# Reading the interface of a minibinder against an Imm1 family immunity protein

The surface covered by this binder is a stretch of β-strands bordered by loops and a short piece of helix, with aromatic side chains set among charged ones. It belongs to an Imm1 family immunity protein from Plantactinospora, and the sequence used may be just one domain.

Target: MTGKVTAYYLHEHGDGPVVVRTPGEMDRLIDDLLTQPFDNSVCTMYSSARPDRPNGFPDHEFAVAVNLEDAVGGLWFTGDGASWYTLGGPSRHDQVFYYYMESERDFPHDSEIPLDLVRQAAQEFLVTGGQRPTCVSWQRMPPSDLA

Starting binder, 71 residues: KVKFDDKKPFFGVEELMQLLTYFKKLSFEEKVDLYKQFGKFIEKNKDKINPYHLKLMINALKQMEENIKKQ

Folding the sequences together gives this model.
């Protein structure tokens, strides 16, 4: 059972997420995300096929960032005891930023991948029931410096 | 030292887990200070955070409070 994906990229989604059940619906979600102002260029996604942690938090988090102008995006995945960002090619920029509901999110400078791989990864996340996509390369991130 | 940046008001699941892990290792006085700082950060930025992530961040704050009360 692949389950469904709940997705958030606009403030109103906090009251009712976008629900995705099919690869076609995932492509339409990414199409819509690409039409948003860059201030809303990131979408977070959660698979119903995965349980919550004992402390009530999701056991994973997958995110899709898109840049229509440059035809690239980036992904992060948290789960299975670690966090990752995509590993793309050499950066065109010193800094890579996307925005999740107007909130700045830093991406590694070498994390951007073509949009067709962003779409493929999002579809894989859906159909595998929330597994970290294998169709892209990843870099494992050290623990956050929030501490 | 934890830094709270108003340009990055959203905490993802991994950041929250790391924050709670770090929090549990602090002295009592440091725990109270971090709890207050995070609470003020959430209150200041709650309009910028969607209700779902706000709920996650508030849940983390509640877990900090419960930990402090048990000491």
């Amino acid at each position: 059972m692949t389950g469904k994906v709940t997705a958030y990229y606009l403030h109103e989604h906090g009251d009712g997420p976008v629900v995705v059940r099919t690869p076609g619906e995932m492509d339409r979600l990414i199409d819509d995300l690409l039409t948003q102002p860059f201030d809303n260029s990131v979408c977070t996604m959660y698979s119903s096929a995965r349980p919550d942690r004992p402390n009530g938090f999701p056991d994973h988090e997958f995110a899709v960032a898109v840049n229509l102008e440059d035809a690239v995006g980036g992904l992060w995945f948290t789960g299975d005891g670690a966090s990752w960002y995509t590993l793309g090619g050499p950066s065109r920029h010193d800094q890579v930023f996307y925005y999740y509901m107007e909130s700045e999110r830093d991406f590694p400078h070498d994390s951007e991948i073509p949009l067709d791989l962003v779409r493929q990864a999002a579809q894989e996340f859906l159909v595998t029931g929330g597994q970290r996509p294998t169709c892209v390369s990843w870099q494992r991130m050290p623990p956050s410096d929030l501490a | 030292k934890v830094k709270f940046d108003d340009k990055k008001p959203f905490f993802g699941v991994e950041e929250l887990m790391q924050l709670l892990t770090y929090f549990k290792k602090l002295s009592f006085e440091e725990k109270v200070d971090l709890y207050k700082q995070f609470g003020k950060f959430i209150e200041k930025n709650k309009d910028k955070i969607n209700p779902y992530h706000l709920k996650l961040m508030i849940n983390a704050l509640k877990q900090m409070e419960e930990n402090i009360k048990k000491q």

The binder's N-terminal loop runs along target residues S103 to D106. Its first helix reaches from the target's F57 to the tail around S144, and its third helix lies against the target's Y8, Y46, Y100 and F57. All structures and binding effects here are computed rather than measured, and they may be mistaken. Each trial mutates the best binder so far, which I call the template.

## Trial 1: K8E

The binder's K8, in the N-terminal loop, rests against target E104 and forms a salt bridge with target D106. With K8E, the binder is predicted to bind less tightly, so the template stays. The glutamate finds a hydrogen bond to the backbone of D106, but it sits close to that residue's negative charge. Trading attraction for repulsion probably explains the loss.

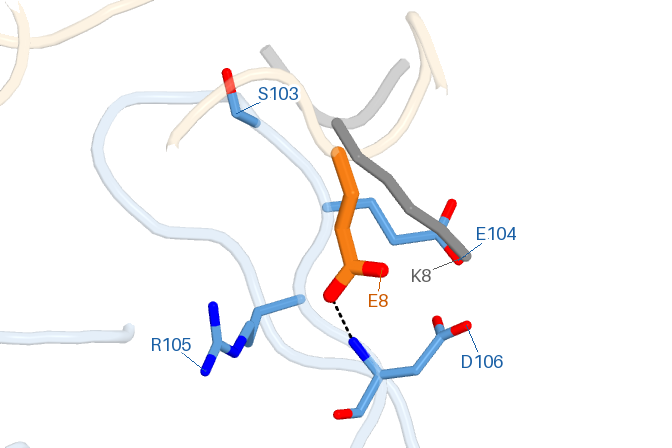
K8E beside target S103, E104, R105 and D106, with the old side chain in gray, the new one in orange and the target's residues in blue. These views use one predicted model apiece and draw its polar contacts as dashes; only those that persist from model to model count as bonds in the text.

## Trial 2: K7I+K48N+I49F

The binder's K7 makes a backbone-to-backbone hydrogen bond with target E104, while K48 in helix 2 and I49 just beyond it only graze target H11. This variant is predicted to be a far worse binder than the template and is dropped. It cannot be placed reliably on the target, so there are no new contacts to read and no way to single out a mutation.

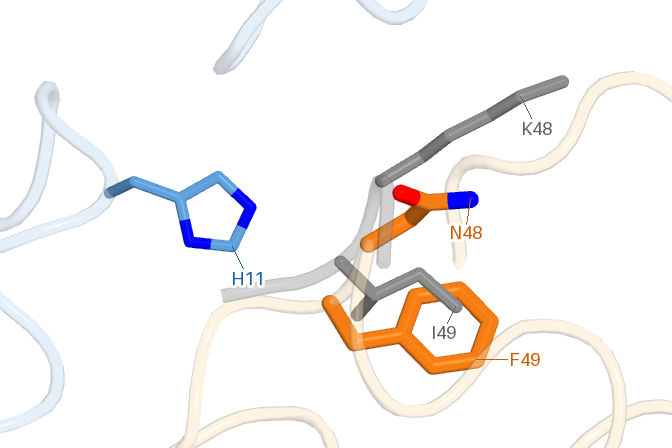
K48N and I49F near target H11.

## Trial 3: K7R+Y52M+N59Y

Here K7, with its backbone bond to target E104, changes along with helix 3 residues Y52, which lies against target Y8 and Y46, and N59, which meets target F57. The predicted binding outcome is a wash, and the template stays. M52 and Y59 keep their predecessors' partners, whereas R7 only brushes target S103 and E104. Position 52 may need nonpolar bulk more than tyrosine itself, though gains and losses could be cancelling.

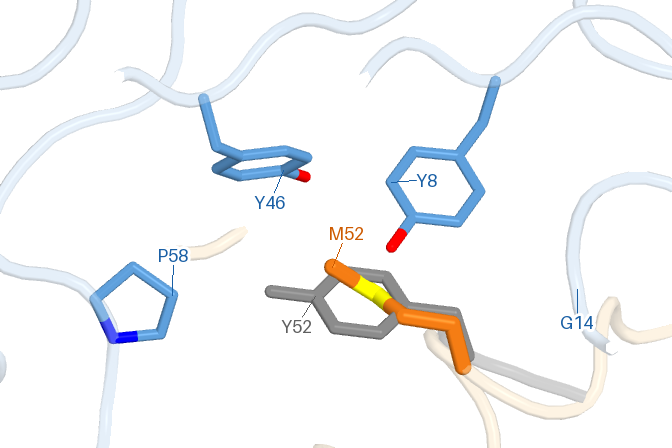
Y52M with target Y8, G14, Y46 and P58.

## Trial 4: K8I+L16F+H53P

The binder's K8 pairs with target D106, L16 in helix 1 leans on target F57, and H53 in helix 3 hydrogen-bonds to target Y46 and Y100. The predicted verdict is a severely impaired binder, which is set aside. No trustworthy arrangement of the complex emerges. Isoleucine cannot form the salt bridge, phenylalanine needs more room, and proline removes the histidine's hydrogen-bonding ring while possibly disturbing the helix. Any of these could contribute.

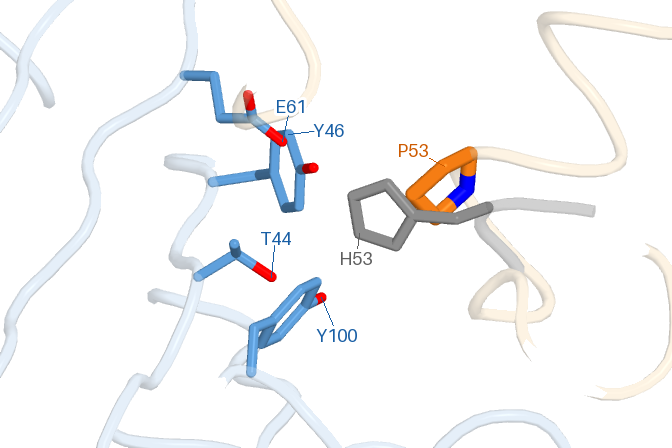
H53P with target T44, Y46, E61 and Y100.

## Trial 5: K1Y+D47T+L56Y

The binder's K1 skims the target's tail, D47 in helix 2 skims target H11, and L56 in helix 3 sits against target F57. Relative to the template, predicted affinity is lowered, so these mutations are not kept. Y1 and T47 remain peripheral. Y56 meets both F57 and P58 of the target, but the hydrogen bonds from binder H53 to target Y46 and from binder Q63 to target N55 disappear. The larger ring may nudge helix 3, although it is not tested alone.

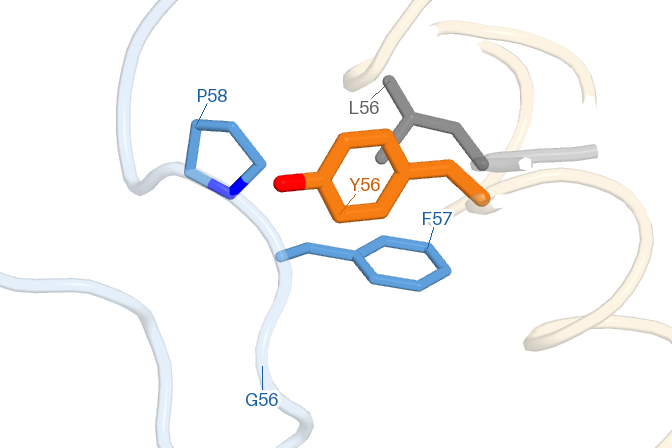
L56Y with target G56, F57 and P58.

## Trial 6: K8E+M17V+I49T

The binder's K8 bridges to target D106, M17 in helix 1 lies against target R53 and F57, and I49 lightly meets target H11. The modelled complex is likely far looser than with the template, which stands. The variant has no dependable docked position. K8E was already unfavorable alone, and the shorter valine may add to that by falling short of methionine's partners.

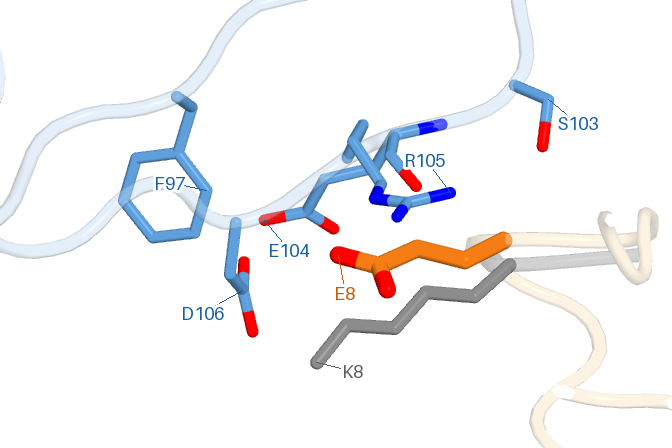
K8E, overlaid on the template's pose, with target F97, S103, E104, R105 and D106.

## Trial 7: F10L+L16W+A60D

The binder's loop residue F10 sits among target W76, Y100 and R105. L16 leans on target F57, which A60 in helix 3 just reaches. With these mutations, the binder is predicted to bind far less tightly, and they are discarded. Where it would sit is uncertain. A bulky tryptophan and a new charge near F57 are plausible liabilities, but their effects cannot be separated from that of F10L.

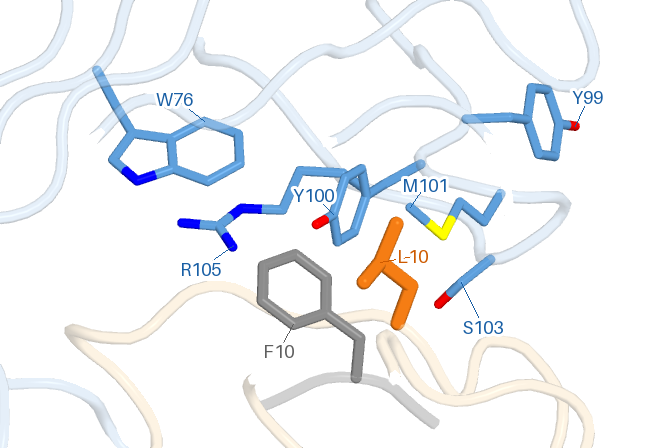
F10L, overlaid on the template's pose, with target W76, Y99, Y100, M101, S103 and R105.

## Trial 8: F10I

This time the binder's F10, with its ring against target W76, Y100 and R105, changes alone. The F10I variant is predicted to be a far better binder and becomes the template. I10 lies against target Y100 and S103 and makes a backbone hydrogen bond to S103. Farther away, binder P51 gains contact with target H11 and D15. My inference is that the compact, β-branched side chain lets the loop settle against the target strand while still covering Y100.

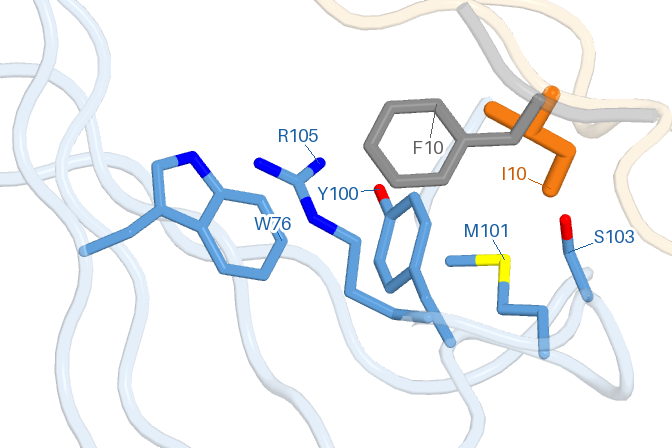
F10I with target W76, Y100, M101, S103 and R105.

## Trial 9: K1G+N50P+Y52F

The binder's K1 grazes target D145, N50 in the loop before helix 3 rests on target M101, and Y52 lies against target Y8 and Y46. Against the new template, the predicted outcome is a large loss, so only F10I carries forward. P50 and F52 keep the same partners and G1 stays marginal. Binder N59 gains a hydrogen bond to target N55, but Q63 loses its own, and I10 loses its bond to target S103. Proline might reshape the entry to helix 3, but the local contacts do not explain the drop.

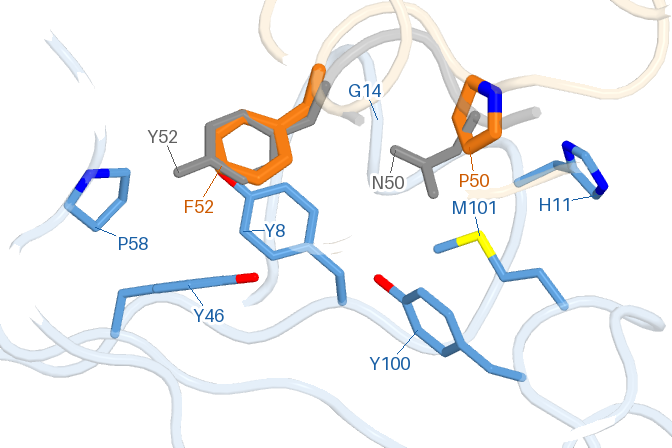
Y52F and N50P with target Y8, H11, G14, Y46, P58, Y100 and M101.

## Trial 10: G12S+Q18S+Y52F

The binder's G12, just before helix 1, skims target E61. Q18 hydrogen-bonds to target S144 and touches L146, and Y52 lies against target Y8 and Y46. The predicted verdict is an improved binder, and all three mutations join F10I in the template.

S12 makes only glancing contacts, F52 keeps the aromatic packing, and S18 bonds to the backbone of target S144. Binder E14 now also hydrogen-bonds to S144, and binder K3 pairs backbones with target L146. A smaller residue at 18 may let the target's tail draw closer, though no mutation is isolated. Since Y52F appears here too, it is unlikely to explain trial 9 by itself.

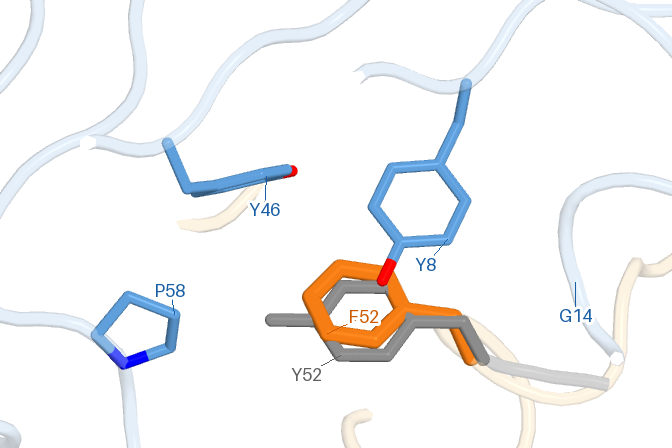
Y52F with target Y8, G14, Y46 and P58.

## Trial 11: K1D

The binder's first residue makes only passing contact with target L146 and A147. With K1D, predicted affinity is neither raised nor lowered to any clear degree, and the template stays. D1 brushes the same residues. Charge probably matters little at a chain end that is so weakly engaged.

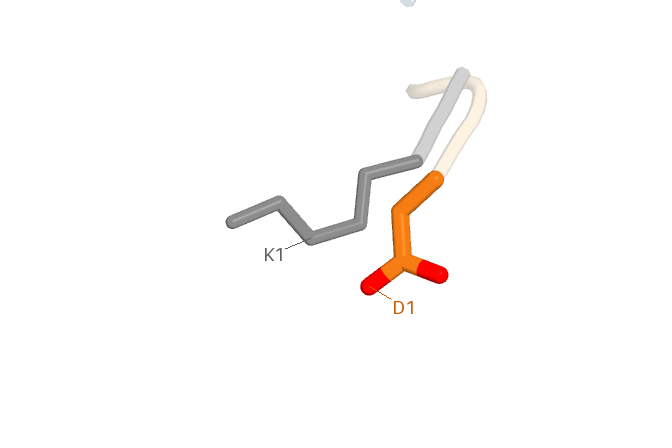
K1D, with no target residue close enough to be drawn.

## Trial 12: K8V+L56Y+Q63M

The binder's K8 pairs with target D106, L56 now covers target F57 and P58, and Q63 in helix 3 hydrogen-bonds to the backbone of target N55. The modelled complex is likely much looser than with the template, and the variant is dropped. V8 gives up the salt bridge, M63 gives up the hydrogen bond, and Y56 finds no new partner. The bonds from binder K3 and I10 to target L146 and S103 also go. Losing K8 may loosen the whole loop, which would fit every replacement tried there, but the other mutations could share the blame.

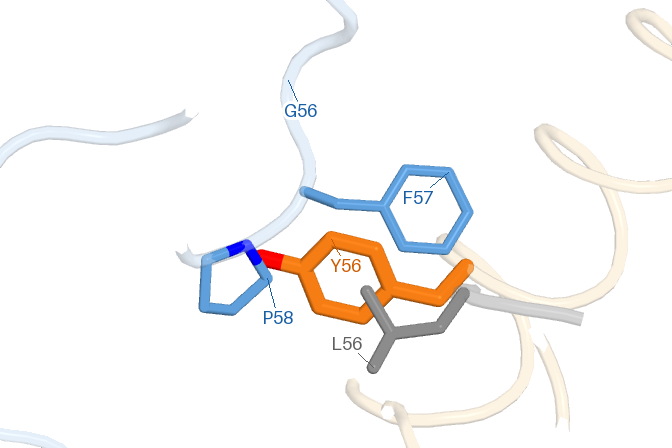
L56Y with target G56, F57 and P58.

## Trial 13: V2I+K7L+I10L

In the binder's N-terminal loop, V2 touches target L146 and K7 pairs backbones with target E104. I10 covers target Y100 and S103, with backbone bonds to S103 and R105. With these mutations, the binder is predicted to bind far less tightly, so the template holds. I2 keeps its contact, but L7 has no lasting one, and L10 retains Y100 and R105 while losing S103. Leucine branches farther from the backbone than isoleucine and may seat the loop less well. K7L is equally suspect.

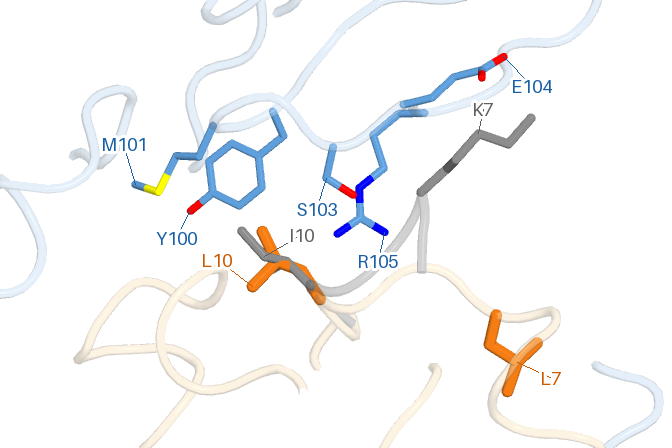
I10L and K7L with target Y100, M101, S103, E104 and R105.

## Trial 14: Q63K

The binder's Q63 hydrogen-bonds to the backbone of target N55. The Q63K variant is predicted to be about as good a binder as the template, which is retained. K63 lies against N55 without that bond, and binder N59 loses its bond to N55 too. These edge hydrogen bonds therefore seem dispensable, which makes their loss a weak explanation for earlier declines.

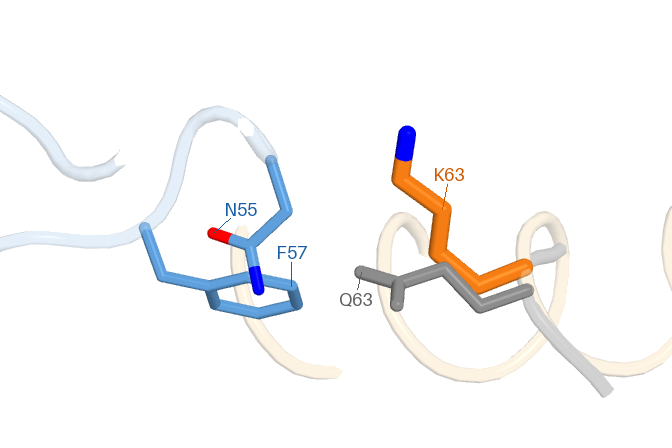
Q63K with target N55 and F57.

## Trial 15: E15K+Y22F+L56F

In binder helix 1, E15 forms a salt bridge with target R105 and Y22 touches target A147, while L56 in helix 3 covers target F57 and P58. The predicted binding outcome is a large loss, and nothing carries forward. K15 meets target L146 instead of R105, F22 adds contact with L146, and F56 keeps leucine's partners. Reversing the charge next to an arginine is a likely cause, though another aromatic at 56 may contribute.

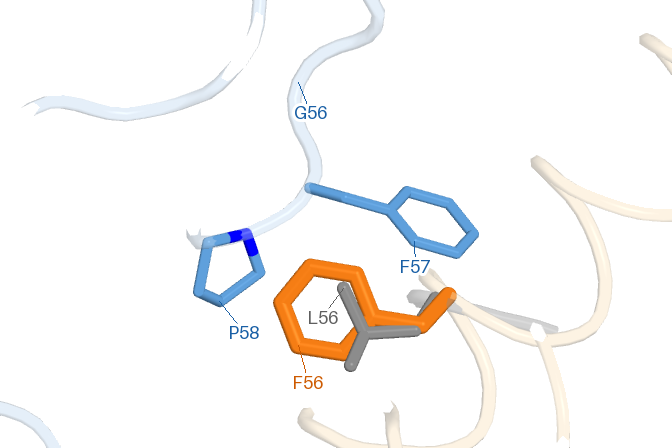
L56F with target G56, F57 and P58.

## Trial 16: E14S

The binder's E14, in helix 1, rests against target T78 and S144 and hydrogen-bonds to both the side chain and backbone of S144. The predicted verdict for E14S is a greatly impaired binder, so the template stays. S14 touches T78 but loses S144, and binder H53 loses its bonds to target Y46 and E61. Serine is probably too short to tether the target's tail.

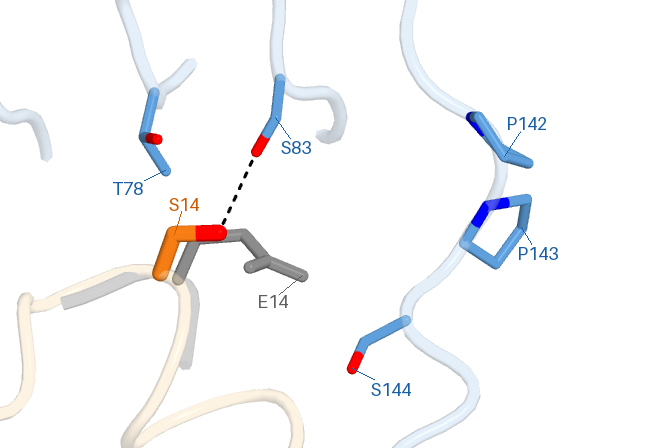
E14S with target T78, S83, P142, P143 and S144.

## The final design

The best design is the one from trial 10, carrying F10I+G12S+Q18S+Y52F. It is predicted to bind far better than the starting binder, and its interface is modelled with confidence.

Final binder: KVKFDDKKPIFSVEELMSLLTYFKKLSFEEKVDLYKQFGKFIEKNKDKINPFHLKLMINALKQMEENIKKQ

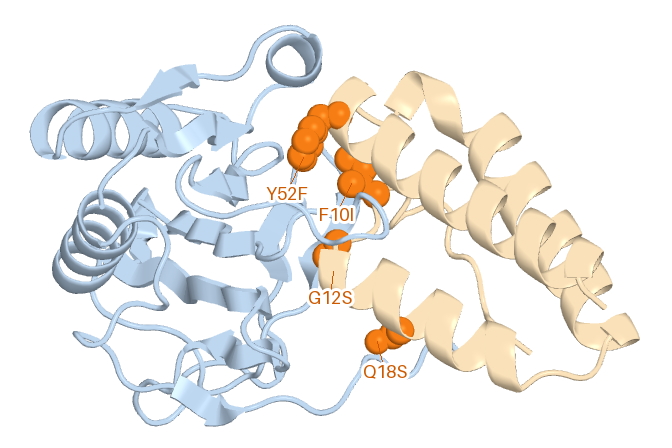
The whole final complex, with the target in pale blue, the binder in pale orange and the side chains that differ from the start as orange spheres.

## What this target wants from a binder

The predictions most clearly favor three features, each tested alone: isoleucine at binder position 10 against target Y100 and S103, a positive side chain at 8 facing target D106, and the reach of glutamate at 14 toward target S144.

With less certainty, they favor an acid at binder position 15 for target R105 and a small serine at 18 beside target S144. Around target F57, the favored design keeps aliphatic side chains at L16, M17, L20 and L56. It also has a nonpolar residue at 52 against target Y8 and Y46, and a hydrogen-bonding histidine at 53 among target Y46, E61 and Y100. Binder positions 1 and 63 each tolerate a change of charge.

The predictions disfavor an acid at binder position 8 and a short side chain at 14. Aliphatic residues at 7 or 8, leucine at 10, lysine at 15, aromatics at 16 or 56, and proline at 50 or 53 also look best avoided, although each was tried only alongside other mutations.